# Side-chain requirements for a nanobody against HlyU

The site on the transcriptional activator HlyU from a Phyllobacteriaceae bacterium posed a mixed chemical problem. Leucine and phenylalanine side chains in and around a helix lay near a strand bearing charged residues and available backbone groups, so a binder had to cover nonpolar surface while also supplying hydrogen-bond partners.

Target sequence: MSFLKKLFGLGGAAAPADEPAAETRDYKGYVIAAAPLREGAQWRLAGSVSRETDKGRQEHRFIRADVFADRADAIRFAFMKGERLVDELGENVFL

Starting nanobody sequence: QVQLVESGGGLVQAGGSLRLSCAASGRTLINYIVGWFRQAPGKERDIVAAIFAGDGSTYYADSVKGRFTISRDNAKNTVYLQMNSLKPEDTAVYYCNAAPATVYNGKNYNSWGQGTQVTVSS

Predicted complex (target, then binder):
Amino acid sequence: MSFLKKLFGLGGAAAPADEPAAETRDYKGYVIAAAPLREGAQWRLAGSVSRETDKGRQEHRFIRADVFADRADAIRFAFMKGERLVDELGENVFL
Amino acid sequence: QVQLVESGGGLVQAGGSLRLSCAASGRTLINYIVGWFRQAPGKERDIVAAIFAGDGSTYYADSVKGRFTISRDNAKNTVYLQMNSLKPEDTAVYYCNAAPATVYNGKNYNSWGQGTQVTVSS
């Protein structure tokens, strides 16, 4: 829930207090972040793909319908989703 | 940049139905995540439902699951909230918010509508 509120501009302060910091991975010049959303006893697949350019930082945020009981699984699949977006779209992921 | 106008609110008896509309102009909503929120008197603005860019997956607050349905019509650039089996506790001003799926330099250019009043009487 907190990710949704932050996404819509209702989120709290700079520090994310309700879960561990998002995990990141460098992939083909992009940064993929895994940021699963807690929904009751489950974790929804969510994260981002970002890239620094000379004109600034671009970030595409994704949320999927997939939910997992184990947060580690949600993280693993968030990385897989981000890597697939990079492989299929490259910089078009930011369109 | 995107302007949102909510409509469809009104006075309805408990058990009734309403359909809210969030019509967008300026930008197409295809790459936006759109949420419906509500604010009852003396309470904070809380999320009711959301529809995501990409696969169009949806989220519902527990208090509305099974009663409310969010949907998107890209041809009309409009997001709907179908509200069935309405209860007095659903009384609130309902707002929509559109947040882009892609942001630049961390700037979130999400937009709020002005709200539409829903009043559910016994």

All structures and effects on binding were computed predictions rather than measurements. Numbering is sequential along each chain and follows no antibody scheme. Target residues are identified as such, and all others belong to the binder.

In the starting complex, residues from the framework and all three complementarity-determining regions (CDRs) gathered around target L4, L7, F8 and L10. CDR3 also ran along the target strand from R57 to R61, while CDR2 met target I63, R64 and A65. Each design was made from, and compared with, the best sequence up to that point, termed the working design.

## 1. F52L+D55I

The predicted effect of F52L+D55I, both in CDR2, on binding was negative. L52 kept the contact with target I63 but exchanged target L4 for R44, and the uncharged I55 could not form the salt bridge to target R64. The binder shifted, and CDR3 lost its backbone hydrogen bonds to target R61. New polar contacts with target K5 and R44 apparently did not compensate.

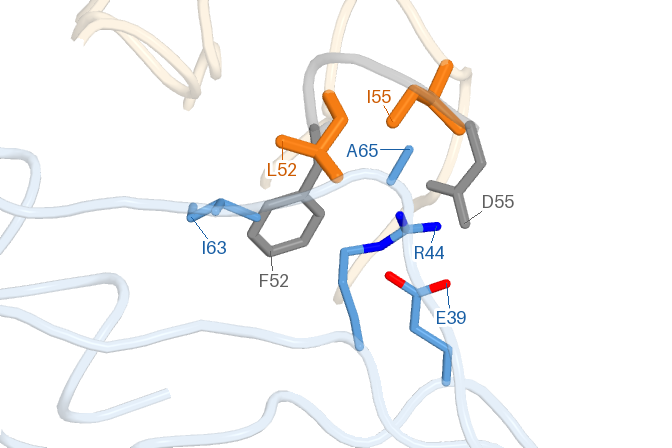
F52L+D55I near target E39, R44, I63 and A65, with the old binder laid onto the new pose, old side chains in gray, new ones in orange and target residues in blue. These views use one predicted model apiece and draw its polar contacts as dashes; the text goes by what most predictions agree on, which may be fewer bonds.

## 2. T102W+N110W

Benchmarked against the working design, the CDR3 variant T102W+N110W ranked lower for predicted binding. T102 had hydrogen-bonded to target H60 and touched target F94, while N110 had bonded to the backbone of target F8. The variant could not be placed reliably, so crowding by the bulky indole rings remained a conjecture.

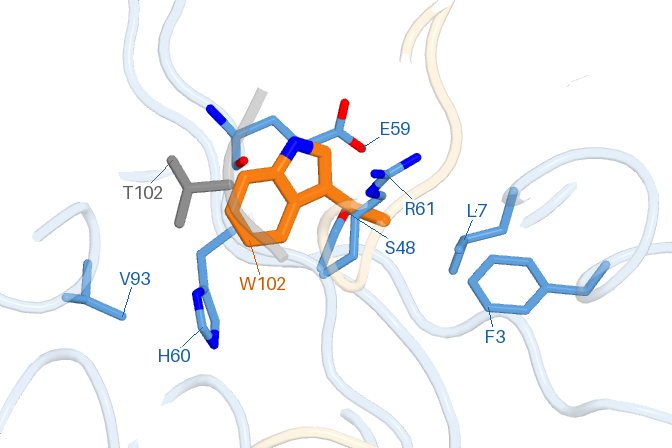
T102W, with the variant laid onto the earlier pose, near target E59, H60, R61 and V93.

## 3. A101D+V103Y

Following A101D+V103Y in CDR3, the target was predicted to be bound far more weakly than by the working design. A101 and V103 had paired, backbone to backbone, with target R61 and E59, respectively. An added charge or a large ring may have disturbed this close approach, but no dependable structure emerged to show it.

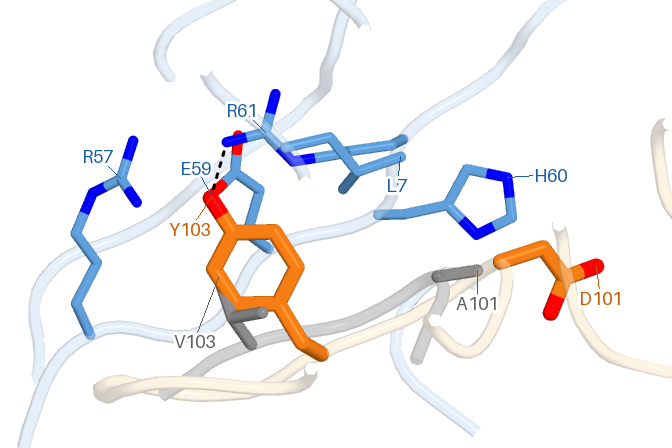
A101D+V103Y with target L7, R57, E59, H60 and R61.

## 4. V103P+N110D

V103P+N110D, also in CDR3, was expected to weaken binding greatly. Proline lacks the amide hydrogen used in strand pairing, which could have broken the bond between V103 and target E59. Aspartate likewise lacks the side-chain donor that N110 had offered to the backbone of target F8. Both explanations were inferences, as the variant's position was uncertain.

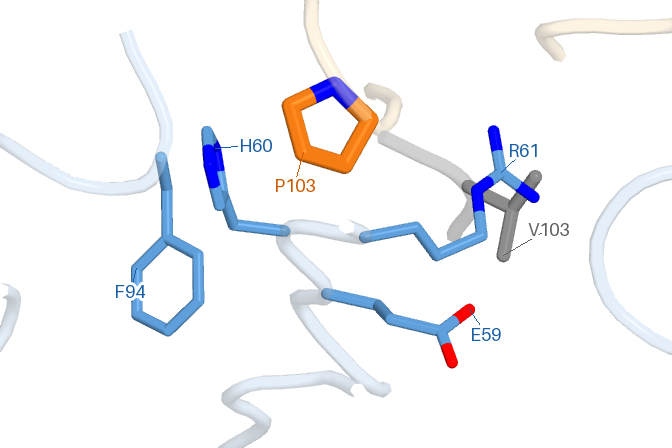
V103P with target E59, H60, R61 and F94.

## 5. D55M+N97Y

The computed effect of D55M+N97Y on binding was strongly negative. In CDR2, methionine removed the charge that had paired with target R64. In CDR3, tyrosine replaced a compact amide that had rested against target F8 and bonded to its backbone. No reliable arrangement was obtained, and the two effects could not be separated.

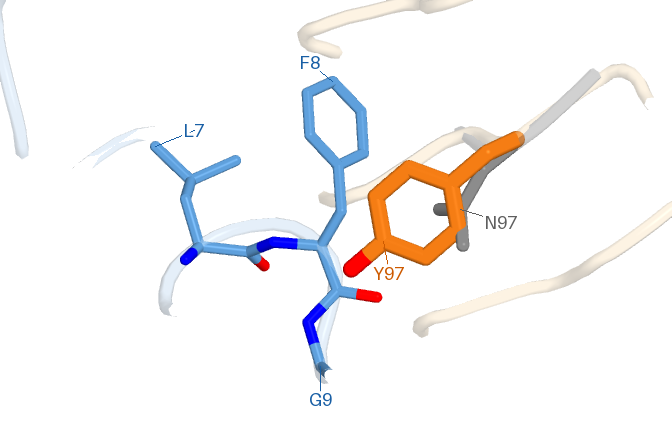
N97Y, with the variant laid onto the earlier pose, beside target L7, F8 and G9.

## 6. D55E+T102L

Relative to the working design, D55E+T102L ranked lower for predicted binding. Glutamate preserved the CDR2 charge that had faced target R64 but lengthened its reach. Leucine added bulk in CDR3 and removed the hydroxyl that had bonded to target H60. The new contacts were too uncertain to show which change mattered.

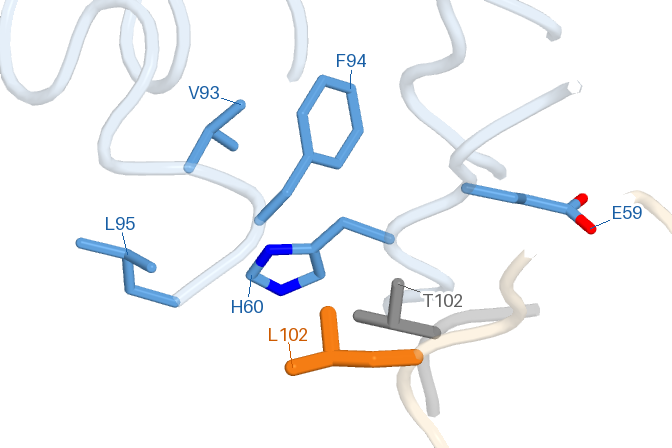
T102L with target E59, H60, V93, F94 and L95.

## 7. I33H+N110P

With I33H in CDR1 and N110P in CDR3, the target was predicted to be bound better, and I33H+N110P became the working design. H33 retained the contacts of isoleucine with target L7 and F8 and added a hydrogen bond to the backbone of target R61. Its flat, polar ring plausibly suited this boundary between helix and strand.

P110 stayed against target F8 without the former hydrogen bond. Elsewhere, D55 gained a bond to the backbone of target A65, and N108 lost its bond to target L7. The gain could not be assigned to either substitution alone.

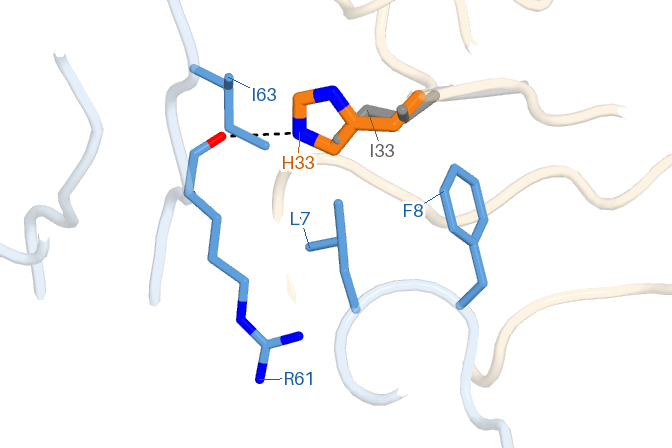
I33H with target L7, F8, R61 and I63.

## 8. V103P+P110V

The CDR3 pair V103P+P110V was expected to weaken binding. V110 touched target F8 as proline had, but P103 lost the backbone bond to target E59 and only grazed the strand. Neighboring T102 and Y104 also lost their hydrogen bonds to the target, although G106 gained one. As in design 4, interrupted strand pairing was a plausible cause, but V103P was never tested alone.

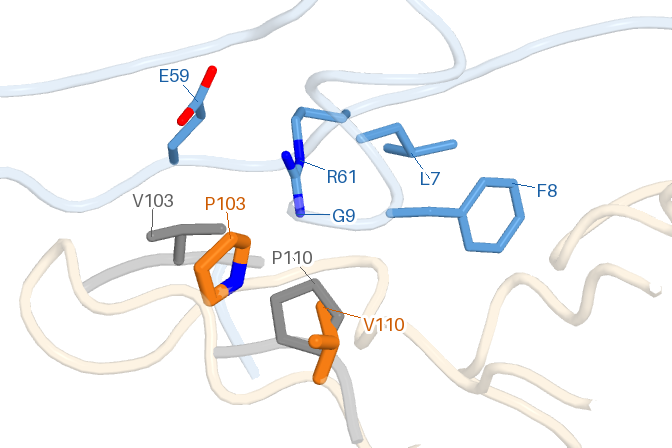
V103P+P110V with target L7, F8, G9, E59 and R61.

## 9. N105H

The modelled effect of N105H in CDR3 on binding was positive, and the substitution was carried forward. H105 kept the backbone pairing with target R57, lay against that residue in place of target G56, and hydrogen-bonded to target R57 and E59. Imidazole can both donate and accept hydrogen bonds, which probably suited this pair of oppositely charged residues. I47 and V103 also gained contacts with target F8 and R61, respectively.

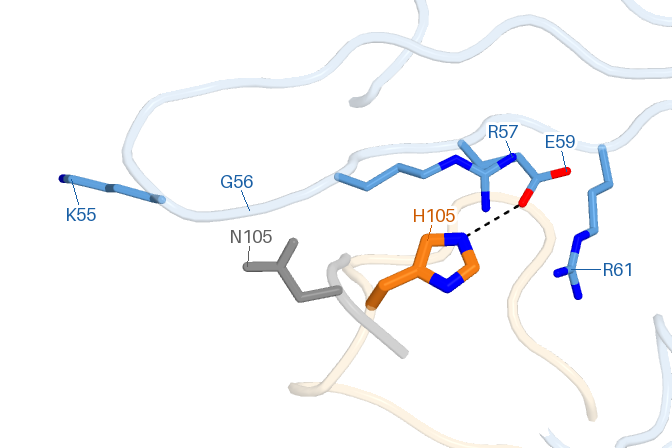
N105H with target K55, G56, R57, E59 and R61.

## 10. S57R+A101W

Compared with the updated working design, S57R+A101W ranked far lower for predicted binding. In CDR2, S57 had hydrogen-bonded to target R44, where an arginine could meet charge repulsion. In CDR3, tryptophan may have been too large to preserve the pairing of A101 with target R61. The variant had no well-defined placement against which to check either idea.

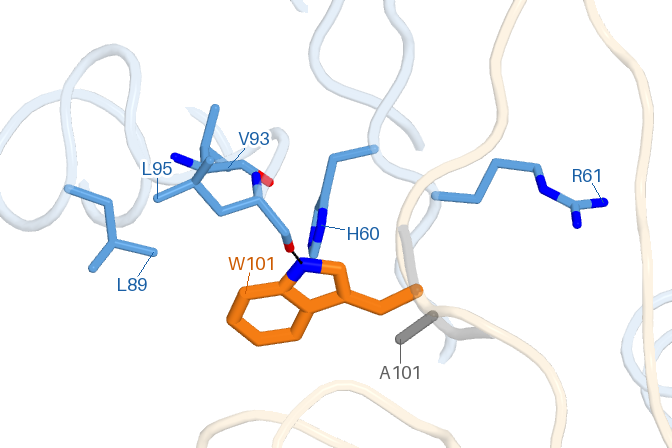
A101W with target H60, R61, L89, V93 and L95.

## 11. T102R

After T102R in CDR3, the target was predicted to be bound much more weakly than by the working design. Arginine lost the hydrogen bond to target H60, although it touched target H60, F94 and L95 and bonded to the backbone of the last. H33, I47 and V103 each lost a contact, suggesting that the long, charged side chain was accommodated at the expense of the wider fit.

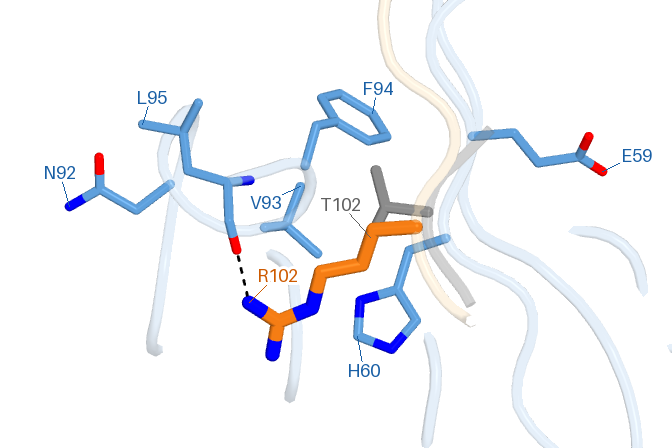
T102R with target H60, N92, V93, F94 and L95.

## 12. H33F

H33F in CDR1 was expected to weaken binding substantially. Phenylalanine touched target L7 and R61, but lost the hydrogen bond to the latter and the contacts with target F8 and I63. The binder moved, drawing I47 and A50 away from target F8. An aromatic ring alone therefore seemed insufficient, and the polarity or smaller size of histidine probably mattered.

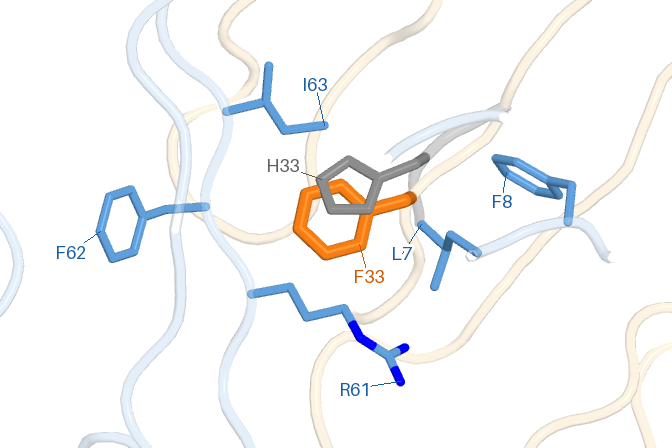
H33F with target L7, F8, R61, F62 and I63.

## 13. S57T+T58V

The predicted effect of S57T+T58V in CDR2 on binding was neutral, and the pair was not retained. T57 kept the hydrogen bond to target R44 and extended its contacts from target A65 to I63 and R64. Binder position 58 bonded to target R44 through its backbone, which may explain why valine served about as well as threonine.

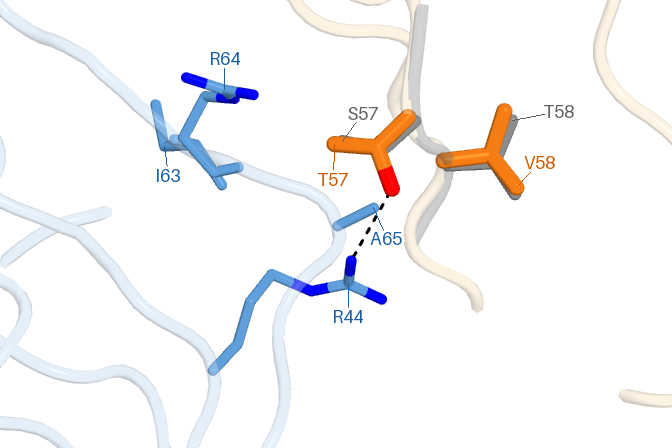
S57T+T58V with target R44, I63, R64 and A65.

## 14. T102S+Y104V

Benchmarked against the working design, the CDR3 variant T102S+Y104V ranked lower for computed binding. Serine preserved the interactions with target H60 and F94 and added a bond to the backbone of target V93. Valine, however, scarcely reached target Q58 and lost the bond that tyrosine had made to target F94, while H105 lost a bond to target R57. The missing ring was the likelier cause, though it was not isolated.

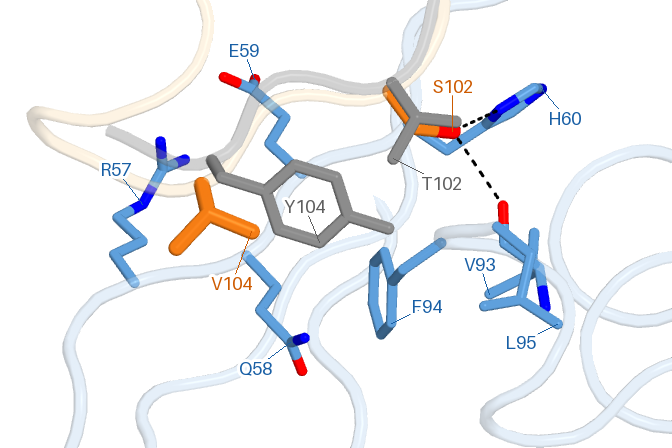
T102S+Y104V with target R57, Q58, H60, V93 and F94.

## 15. A101E+H105R

Following A101E+H105R in CDR3, the target was predicted to be bound less well. Both positions kept their backbone pairing, and E101 gained contact with target H60. R105 lay against target K55 and gave up the side-chain bonds to target R57 and E59. That loss, or a positive charge near two basic residues, could have been responsible, but a cost from E101 was not excluded.

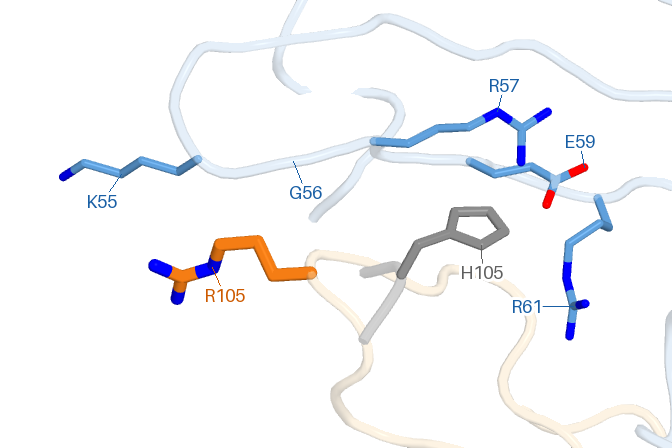
H105R with target K55, G56, R57, E59 and R61.

## 16. A101V

A101V in CDR3 was expected to leave binding about as it was, and was not adopted. Valine maintained the pairing with target R61 and touched target H60. P100 gained a backbone bond to target R61, whereas T102 lost its bond to target H60. These changes may have offset one another, and the T102 bond did not appear indispensable.

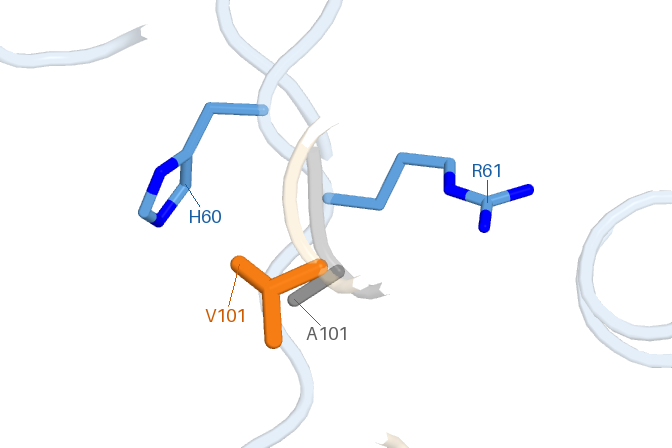
A101V with target H60 and R61.

## 17. K107L

The computed effect of K107L in CDR3 on binding was neutral, so lysine remained. K107 had hydrogen-bonded to the backbone of target K55, while leucine made no persistent contact. The bond probably contributed little, as is common when a flexible side chain can interact with water instead.

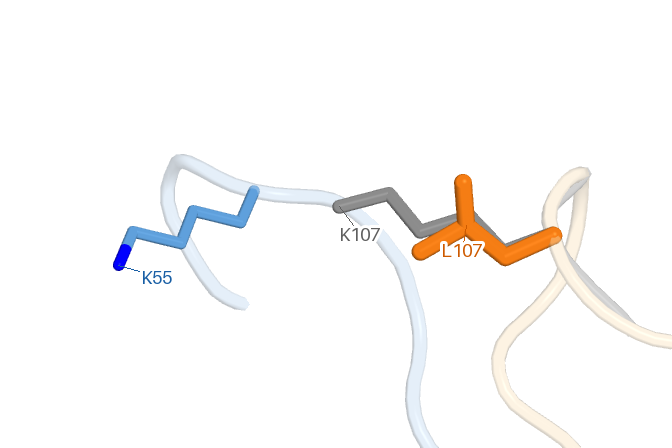
K107L with target K55.

## 18. T102Y

Against the working design, T102Y in CDR3 ranked lower for predicted binding. Tyrosine spread across target H60, V93, F94 and L95, and traded the hydrogen bond to target H60 for one to the backbone of target L95. The contacts did not readily explain the decline, since design 16 had lost the same bond without penalty. Together with T102R, the result suggested a preference for a small residue here.

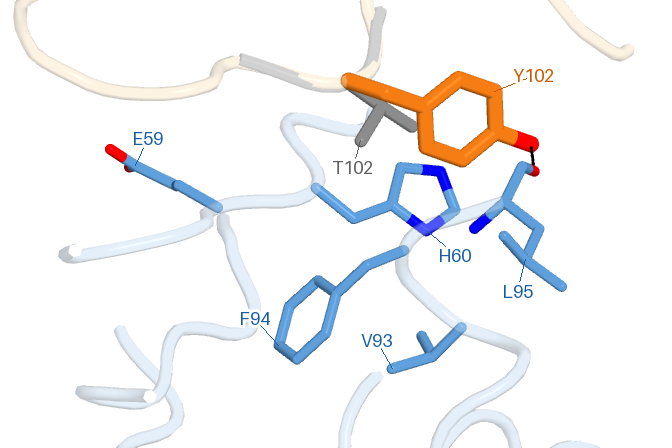
T102Y with target E59, H60, V93, F94 and L95.

## 19. Y104F

Following Y104F in CDR3, the target was predicted to be bound about as well as by the working design, which was kept. Phenylalanine still rested on target Q58 but could not bond to the backbone of target F94. Read alongside design 14, this suggested that the ring mattered more than its hydroxyl.

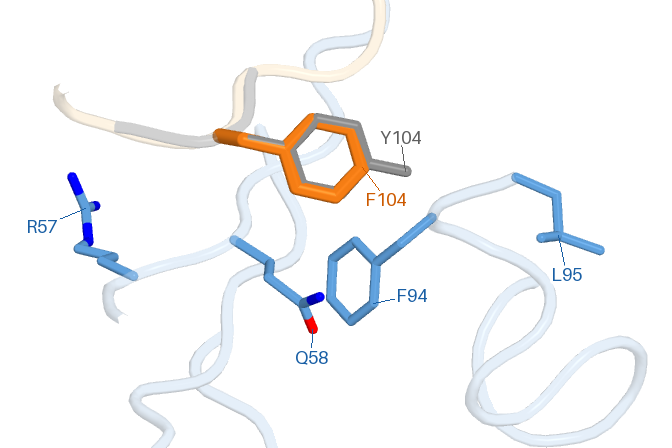
Y104F with target R57, Q58, F94 and L95.

## Final design and target preferences

The best design overall carried I33H+N105H+N110P. It ranked far above the starting nanobody for predicted binding, and its interface was modelled with moderate confidence.

Final sequence: QVQLVESGGGLVQAGGSLRLSCAASGRTLINYHVGWFRQAPGKERDIVAAIFAGDGSTYYADSVKGRFTISRDNAKNTVYLQMNSLKPEDTAVYYCNAAPATVYHGKNYPSWGQGTQVTVSS

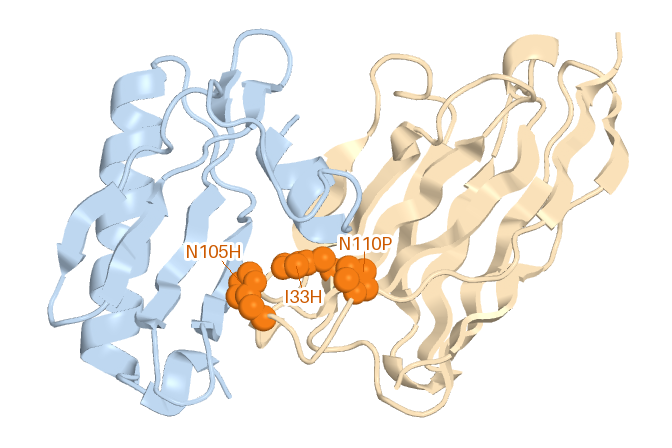
The whole final complex, with the target in pale blue, the binder in pale orange and side chains that differ from the start as orange spheres.

The predictions favored a binder that covered the nonpolar patch while pairing with the strand. F37, I47, A50, N97, A99 and P110 surrounded target F8, with F52 and W112 covering nearby leucines, although none of these positions was varied alone. Histidine at 33 linked the two surfaces by touching target L7 and F8 and bonding to the backbone of target R61.

Along the strand, binder positions 101, 103 and 105 supplied the backbone pairing. The favored side chains were alanine or valine at 101, a small residue such as threonine at 102, valine at 103, an aromatic ring at 104, and histidine at 105 to engage target R57 and E59. In CDR2, serine or threonine at 57 suited target R44, and no design that replaced D55 improved on it. Positions 58 and 107 tolerated the nonpolar replacements tried.

The clearest substitutions to avoid were phenylalanine at 33 and arginine or tyrosine at 102. Evidence from paired substitutions also argued, less directly, against proline at 103, acidic or very bulky residues at 101, and removal of the ring at 104. Overall, the predictions favored side chains that preserved the strand pairing and met nearby polar groups over larger ones that merely touched more of the target.